Researcher: The target is an F5/8 type C domain-containing protein from the stable fly, Stomoxys calcitrans, possibly just one domain of it. The binder is a 74-residue minibinder.

Target sequence: MDKQSILSSENFKCSVSSVLNKDTKQHGKQFLYDGQDDTAWSSNEGSPQYISIEFENLQSISSFSLQFQGGFASKEGRIEIQREENETGGSTAYEQTFYADDVNSVQCFKLEEPQTRVRRVKFVFNTSTDFFGRIIVYSLKIFN

Starting binder: MLYTLEEAVERLQEAFPELRYDPATEIIRLGNRRIRLAAGGVPGQPWRSNMDGPGDSSFTLIREDDRYSVEIRQ

Structure prediction before any mutation:
Amino acid sequence: MDKQSILSSENFKCSVSSVLNKDTKQHGKQFLYDGQDDTAWSSNEGSPQYISIEFENLQSISSFSLQFQGGFASKEGRIEIQREENETGGSTAYEQTFYADDVNSVQCFKLEEPQTRVRRVKFVFNTSTDFFGRIIVYSLKIFN
Amino acid sequence: MLYTLEEAVERLQEAFPELRYDPATEIIRLGNRRIRLAAGGVPGQPWRSNMDGPGDSSFTLIREDDRYSVEIRQ
């Protein structure tokens, strides 16, 4: 499916759990969404690792995709979404576990329940196929 | 069999002639797939990384200390 990611069209802030050797220039979070095929975010060791996104404007989300480096993939992860309700409600949360394969190809995941009015999304990688818990992600895309 | 990085790349290129290694970025490439060697990070920590090749082919590159081994499936 050839959709445009909201990470390429919308304003947001990103943070990650860790960066390998604290070298943000070579392994930093910006490589999750820079559109380059030879850059990646690389975490330090330890589980869990995570990616957090906060949108400037509320978004609708139905699916997302991840591309790992084989040997540094998370076979069990969780997407956590915080919605910002209208002034008559507060914020609400949504969670969904996802299961990836340890492969280099782009993998796509659909939400069981599409979300609207999304302010924040967090991708938690509970495990890693690397013995030391390291995660490498070449690409994160989020779709409405 | 344990190799230097250069020897491991040569072995991989024998099986996958289009595979390239760029020492400036430390990336092994096969088509649109990549292994970033620097992602293994800490000297002395072992790691392994796998890559699918054409058809049902694949390989696994394994680093222990400063030496490498390869497992190739064709």
């Amino acid at each position: 499916m050839d959709k445009q990611s909201i990470l390429s069209s919308e304003n947001f802030k990103c943070s990650v759990s860790s960066v390998l050797n604290k070298d943000t220039k070579q392994h930093g979070k910006q490589f999750l969404y820079d559109g380059q095929d030879d850059t990646a975010w690389s975490s330090n060791e330890g589980s869990p690792q995570y990616i957090s996104i906060e949108f400037e404007n509320l978004q609708s989300i139905s699916s997302f995709s991840l591309q790992f480096q084989g040997g540094f993939a998370s076979k069990e992860g969780r997407i956590e979404i915080q919605r910002e309700e209208n002034e008559t409600g507060g914020s609400t949360a949504y969670e969904q576990t996802f299961y990836a394969d340890d492969v280099n190809s782009v993998q796509c995941f659909k939400l069981e329940e599409p979300q609207t009015r999304v302010r924040r999304v967090k991708f938690v990688f509970n495990t890693s196929t690397d013995f030391f818990g390291r995660i490498i992600v070449y690409s994160l895309k989020i779709f409405n | 069999m344990l190799y230097t990085l250069e020897e491991a790349v040569e072995r991989l290129q024998e099986a996958f002639p289009e595979l390239r290694y760029d020492p400036a970025t430390e990336i092994i490439r096969l088509g649109n797939r990549r292994i970033r060697l620097a992602a293994g990070g800490v000297p002395g920590q072992p790691w392994r990384s796998n890559m699918d090749g054409p058809g049902d082919s694949s390989f696994t590159l394994i680093r222990e200390d400063d030496r490498y081994s390869v497992e190739i499936r064709q």

What is the site like?

Modeller: It is mostly loops, with acidic D37 and D38, aromatic F72 and F132, and polar Q69 and N104, plus Y138 on a strand. The binder meets it with three strands and a loop. All structures here are computed, and each effect on binding is a model's judgement of the interface rather than a measurement.

Researcher: The first round changes S to E at position 49, on the binder's fourth strand. What happens?

Modeller: The predicted effect is negative. Serine hydrogen bonds to the target's Q69 and G70 backbone, whereas the glutamate variant cannot be placed reliably. A negative charge may suit this spot poorly.

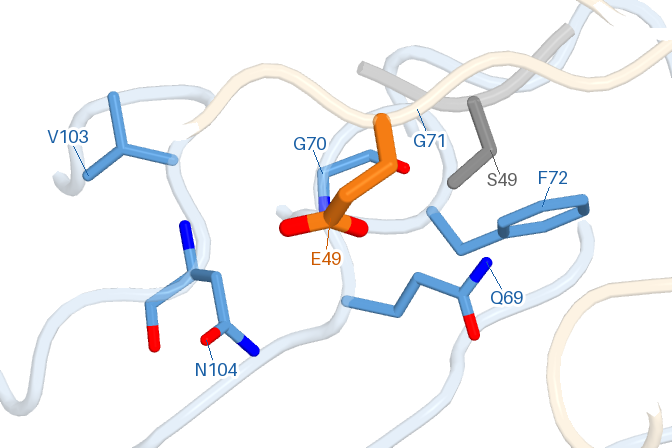
S to E at position 49 near target Q69, G70 and F72, with the old side chain gray, the new one orange and target residues blue. Throughout, dashed lines are the polar contacts of just the one model drawn; only those that persist from model to model count as bonds in the text.

Researcher: And R to A at position 36, on the third strand?

Modeller: That is predicted to diminish binding. Arginine rests against target Y138 and hydrogen bonds to the Q26 backbone. Alanine gives no dependable pose, perhaps because it leaves too little side chain to cover the tyrosine.

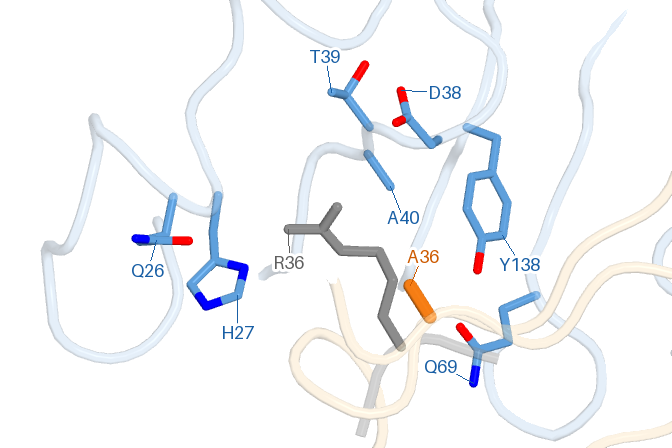
R to A at position 36, with target Q26, D38 and Y138.

Researcher: What about D to F at position 52, on the fourth strand?

Modeller: It is expected to be a weaker binder. Aspartate only grazes target V103 and N104, and with phenylalanine the docking becomes uncertain. A large nonpolar ring may fit this mostly polar edge badly.

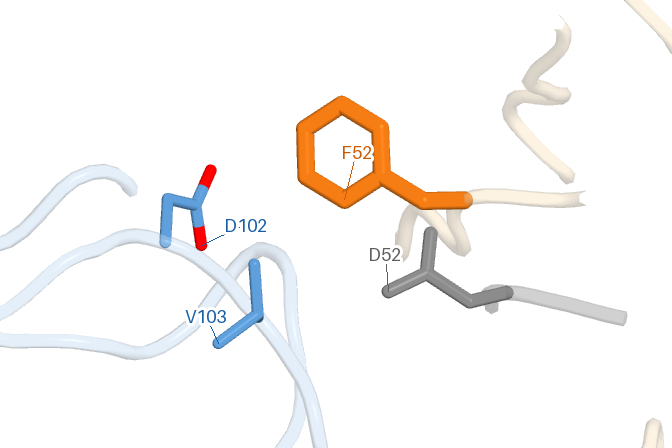
D to F at position 52, with target D102 and V103.

Researcher: Next is G to M at position 40, in the loop.

Modeller: This is predicted to boost binding. Glycine offers only a backbone hydrogen bond to target R134. Methionine keeps it and lies against Q69 and F72, probably burying their surfaces with its flexible, greasy chain. Binder A38 and A39 gain backbone bonds to target H27 and S42, though binder I35 loses its packing on Q69. This becomes the working design.

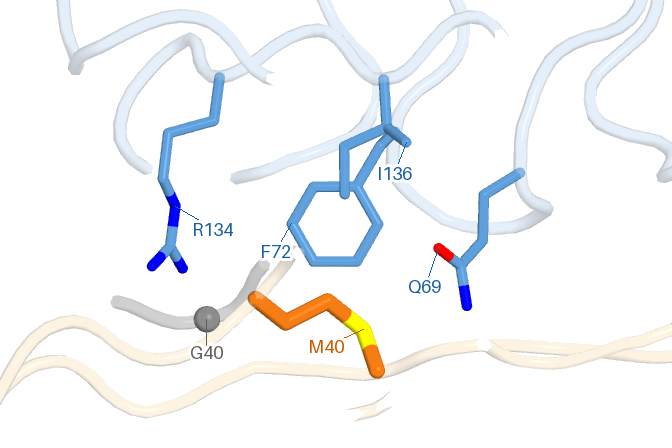
G to M at position 40, with target Q69, F72 and R134.

Researcher: How does R to L at position 48, on the fourth strand, compare with that?

Modeller: It is much less likely to bind, by the model. Arginine merely brushes target G70, G71 and F72, yet leucine leaves no trustworthy pose. Such light contacts don't explain the drop.

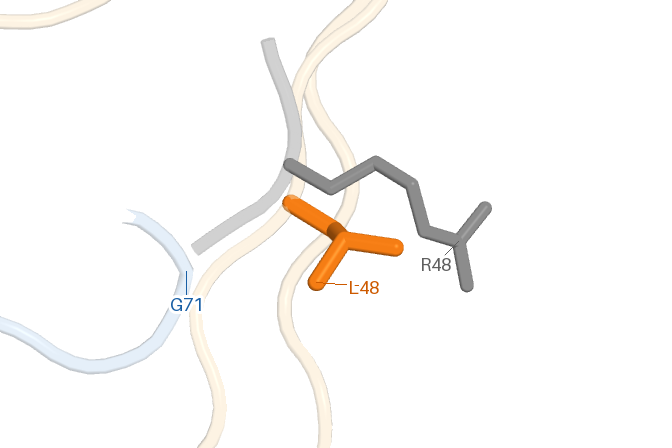
R to L at position 48, with target G71.

Researcher: And R to P at position 48?

Modeller: The substitution is predicted to destabilize the complex. Again the arginine's light contacts give way to an uncertain placement. Proline can disrupt a strand, but leucine's result suggests that arginine itself contributes something.

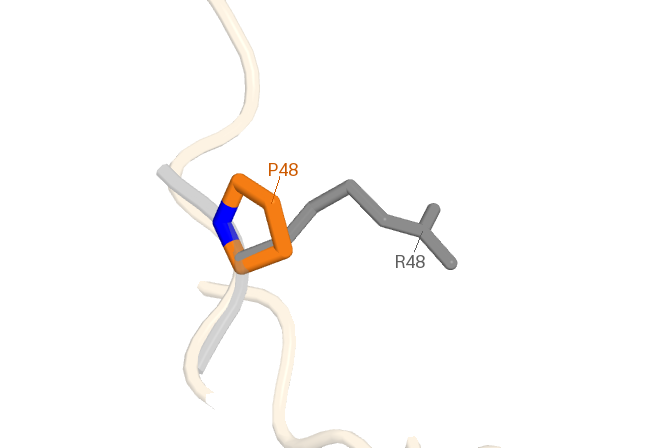
R to P at position 48, with no target residue near enough to draw.

Researcher: What does R to I at position 36 do?

Modeller: The predicted effect is strongly positive. In the working design, arginine packs against target Y138 and bonds to the D38 backbone. Isoleucine nestles against D38, T39 and Y138, with a backbone bond to Q69. Binder R34 and A38 lose their bonds to target Q67 and H27. Taken with alanine, this suggests the position needs nonpolar bulk more than charge, and branched side chains also suit strands. Isoleucine is carried forward.

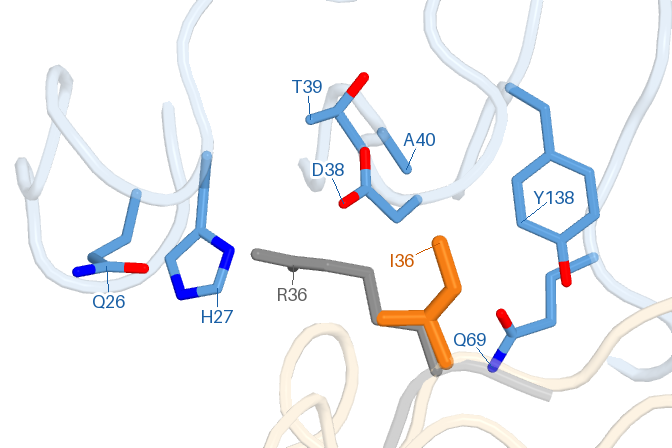
R to I at position 36, with target D38, T39, Q69 and Y138.

Researcher: Next door, what about I to V at position 35?

Modeller: That is expected to be a far weaker binder. Isoleucine skims target Q69, N104 and Y138, and valine still skims Q69 and Y138. So small a contact change doesn't account for the result.

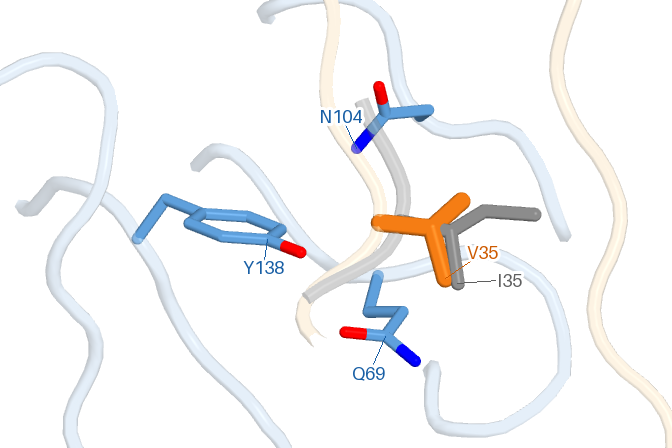
I to V at position 35, with target Q69, N104 and Y138.

Researcher: And R to N at position 29, on the second strand?

Modeller: It is predicted to diminish binding sharply. Arginine forms a salt bridge with target D37, while the shorter, neutral asparagine makes no lasting contact. Binder I36 and N50 also lose bonds to target Q69 and G71, although S49 gains one to Q69. The charge pair probably anchors this side.

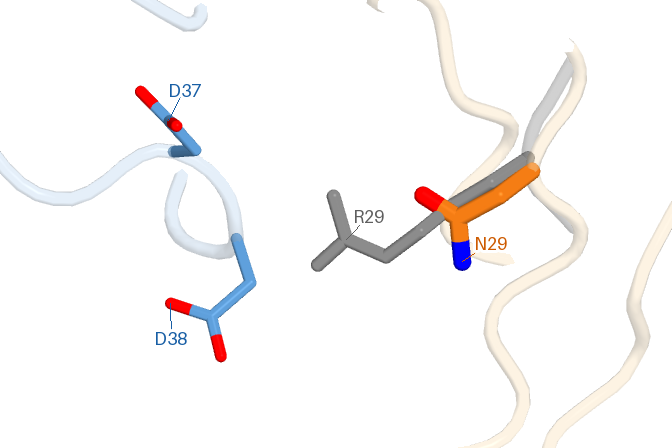
R to N at position 29, with target D37 and D38.

Researcher: What follows from R to L at position 34, on the third strand?

Modeller: The predicted effect is strongly negative. Arginine lies against target D37 and Y138 and hydrogen bonds to the D37 backbone. Leucine yields no reliable pose, plausibly because it lacks both the reach and the polar tip.

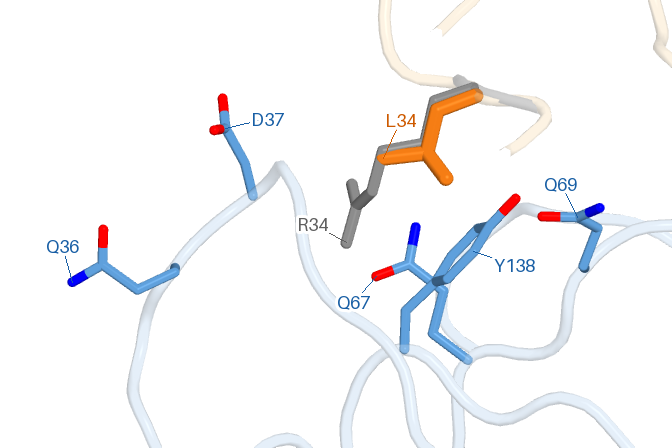
R to L at position 34, laid onto the earlier design's pose, with target D37, Q67 and Y138.

Researcher: Back on the fourth strand, how about S to D at position 49?

Modeller: This variant is far less likely to bind, by the model. Serine bonds to the target's G70 backbone, and with aspartate the model cannot settle on an arrangement. As with glutamate, a negative charge near backbone carbonyls may be the trouble.

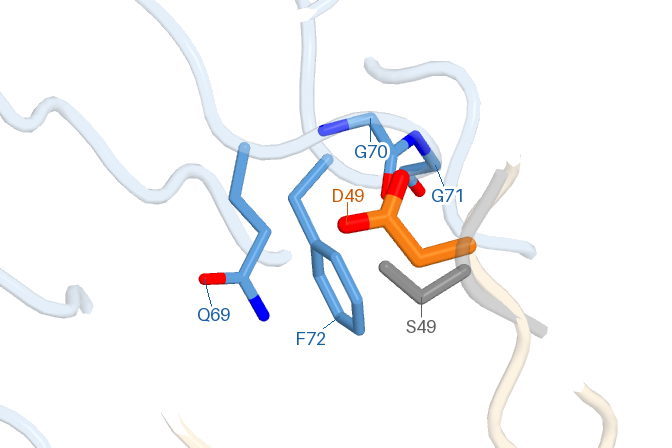
S to D at position 49, laid onto the earlier design's pose, with target Q69, G70 and F72.

Researcher: And S to W at position 49?

Modeller: Predicted binding is essentially unchanged. Tryptophan trades the G70 bond for packing against target Q69 and F72. Binder M40 gains a bond to target N21 and binder W47 reaches L20 and R134, while binder I36 and A39 lose contacts. Gains and losses seem to cancel, and the room for tryptophan suggests that size was not the acids' problem. Serine stays.

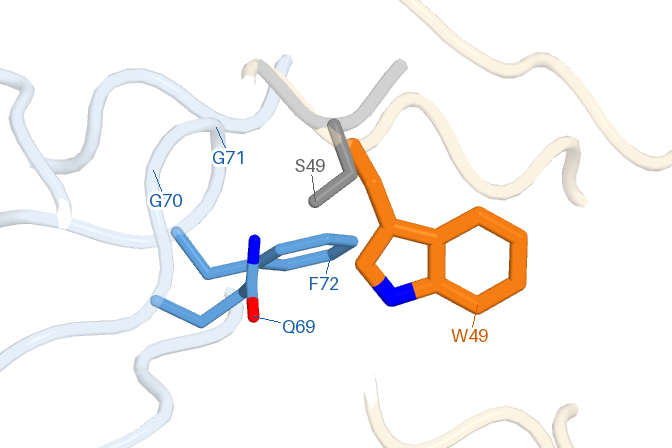
S to W at position 49, with target Q69, G70 and F72.

Researcher: What about P to L at position 46, in the loop?

Modeller: That is predicted to destabilize the complex greatly. Proline sits against target F132 and makes a backbone bond to R134, which leucine only grazes. Binder W47 and S49 gain contacts, but I36 leaves target D38 and A39 loses its bond to S42. Proline's rigid ring likely shapes the loop as well as matching the aromatic face.

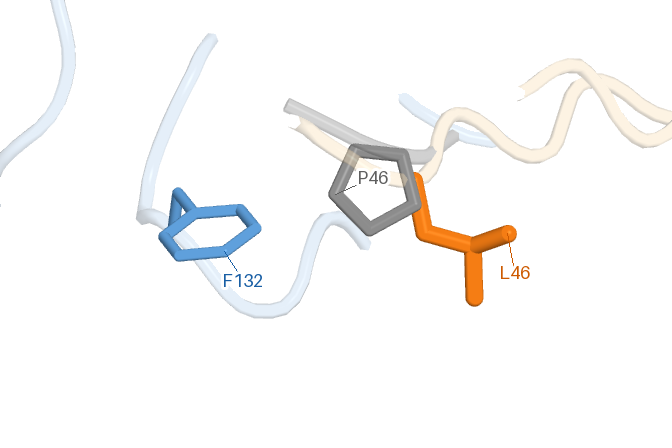
P to L at position 46, with target F132.

Researcher: How does M to E at position 40 fare?

Modeller: It is expected to be a much weaker binder. Methionine's packing on target F72 disappears, leaving glutamate with only a backbone bond to R134. Binder I36 also comes away from D38 and T39, and A39 from S42. A carboxylate is probably a poor partner for that ring.

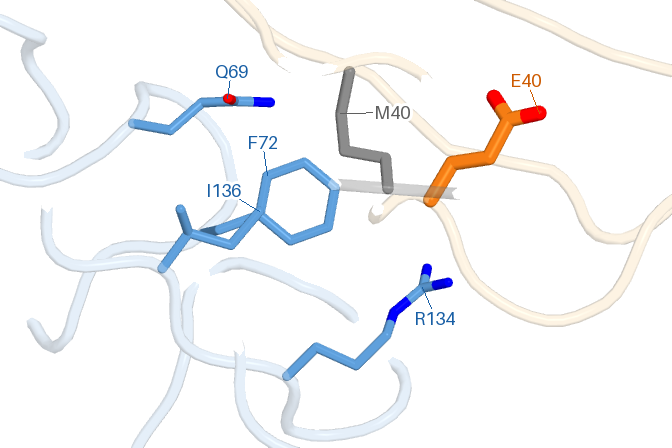
M to E at position 40, with target Q69, F72 and R134.

Researcher: And M to P at position 40?

Modeller: The model predicts a steep fall in binding. Proline bonds to target R134 through its backbone and touches L20 instead of F72, while binder I36 and A39 lose contact with D38 and S42. Being nonpolar seems insufficient without methionine's reach or flexibility.

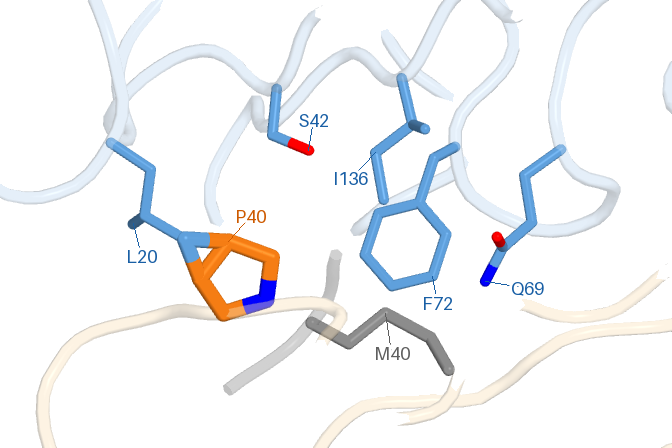
M to P at position 40, with target L20, S42 and F72.

Researcher: What comes of I to H at position 35?

Modeller: The predicted effect is negative. Where isoleucine skims target Q69, N104 and Y138, histidine packs against D37 and bonds to its backbone. Binder R29 and S49 gain contacts, but R34 loses its bonds to D37 and Y138, and R33 leaves N104. With the valine result, this hints that isoleucine helps position its strand.

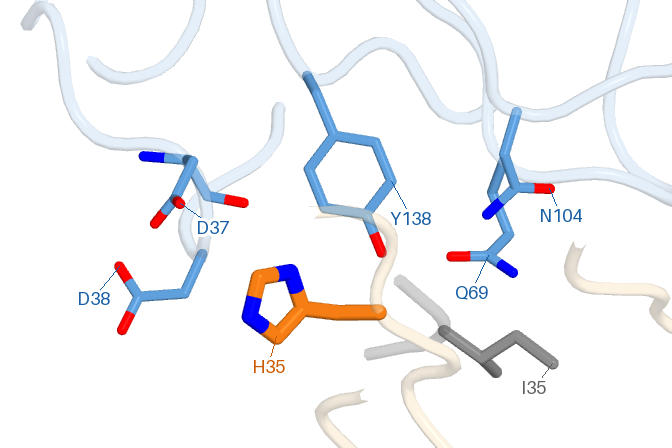
I to H at position 35, with target D37, Q69, N104 and Y138.

Researcher: And G to Y at position 41, in the loop?

Modeller: It is more likely to bind, by the model, and joins the working design. Glycine lightly touches target L20 and N21, and tyrosine adds only a faint contact with R134. The contacts leave the gain unexplained.

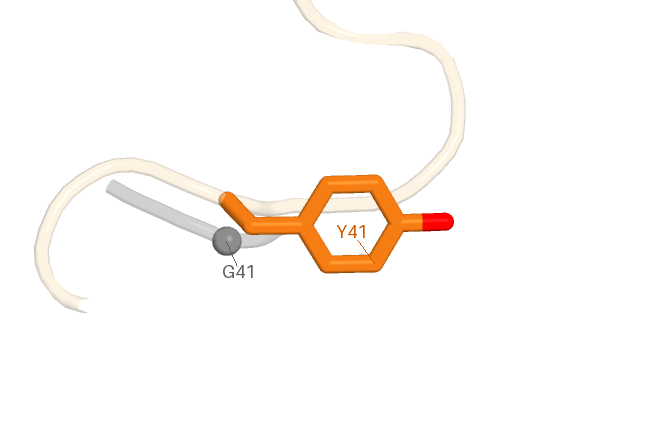
G to Y at position 41, with no target residue near enough to draw.

Researcher: What about D to E at position 52?

Modeller: That is predicted to stabilize the complex. Aspartate rests against target V103, whereas glutamate packs along N104 and hydrogen bonds to the N104 and S105 backbones and the S105 side chain. The extra carbon apparently brings the carboxylate within reach of bonds that phenylalanine could not make. Glutamate is kept.

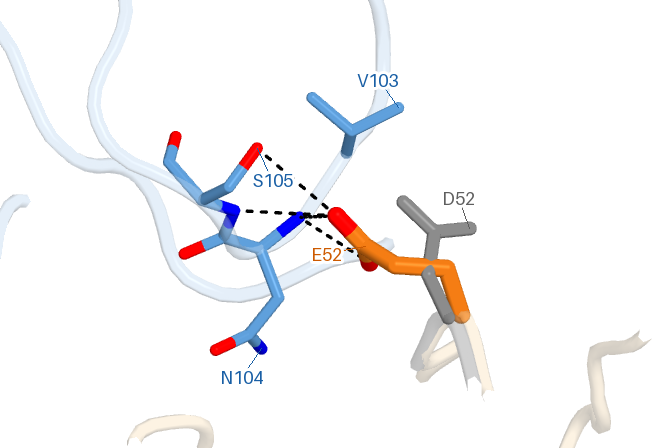
D to E at position 52, with target V103, N104 and S105.

Researcher: Which design comes out best overall?

Modeller: The one combining I36, M40, Y41 and E52. It is expected to be a far stronger binder than the start, with a confidently modelled interface.

Final binder: MLYTLEEAVERLQEAFPELRYDPATEIIRLGNRRIILAAMYVPGQPWRSNMEGPGDSSFTLIREDDRYSVEIRQ

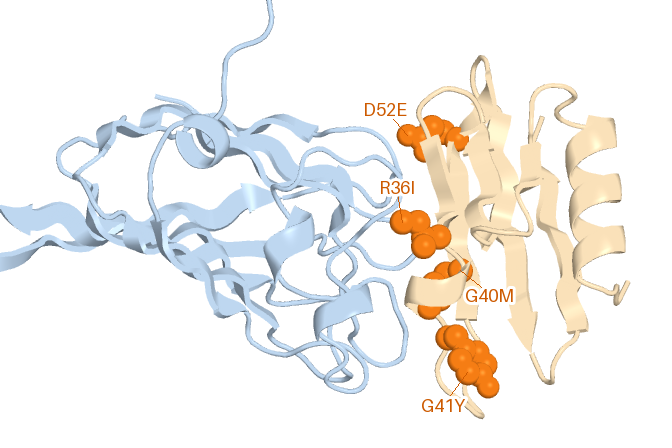
The final complex, with the target pale blue, the binder pale orange and side chains that differ from the start as orange spheres.

Researcher: So what does this target want from a binder?

Modeller: The predictions favor arginines at binder positions 29 and 34 facing target D37, a branched nonpolar residue at 36 against T39 and Y138, a long nonpolar one at 40 against F72, proline at 46 against F132, and glutamate at 52 reaching N104 and S105. Binder N50 bonds to target G70, G71 and D102, though it is never varied. Binder I35, Y41 and R48 are preferred for less clear reasons, and 49 accepts serine or tryptophan. The predictions argue against acids at 40 or 49, proline at 40 or 48, alanine at 36, phenylalanine at 52, and assuming that a residue with few contacts is free to change.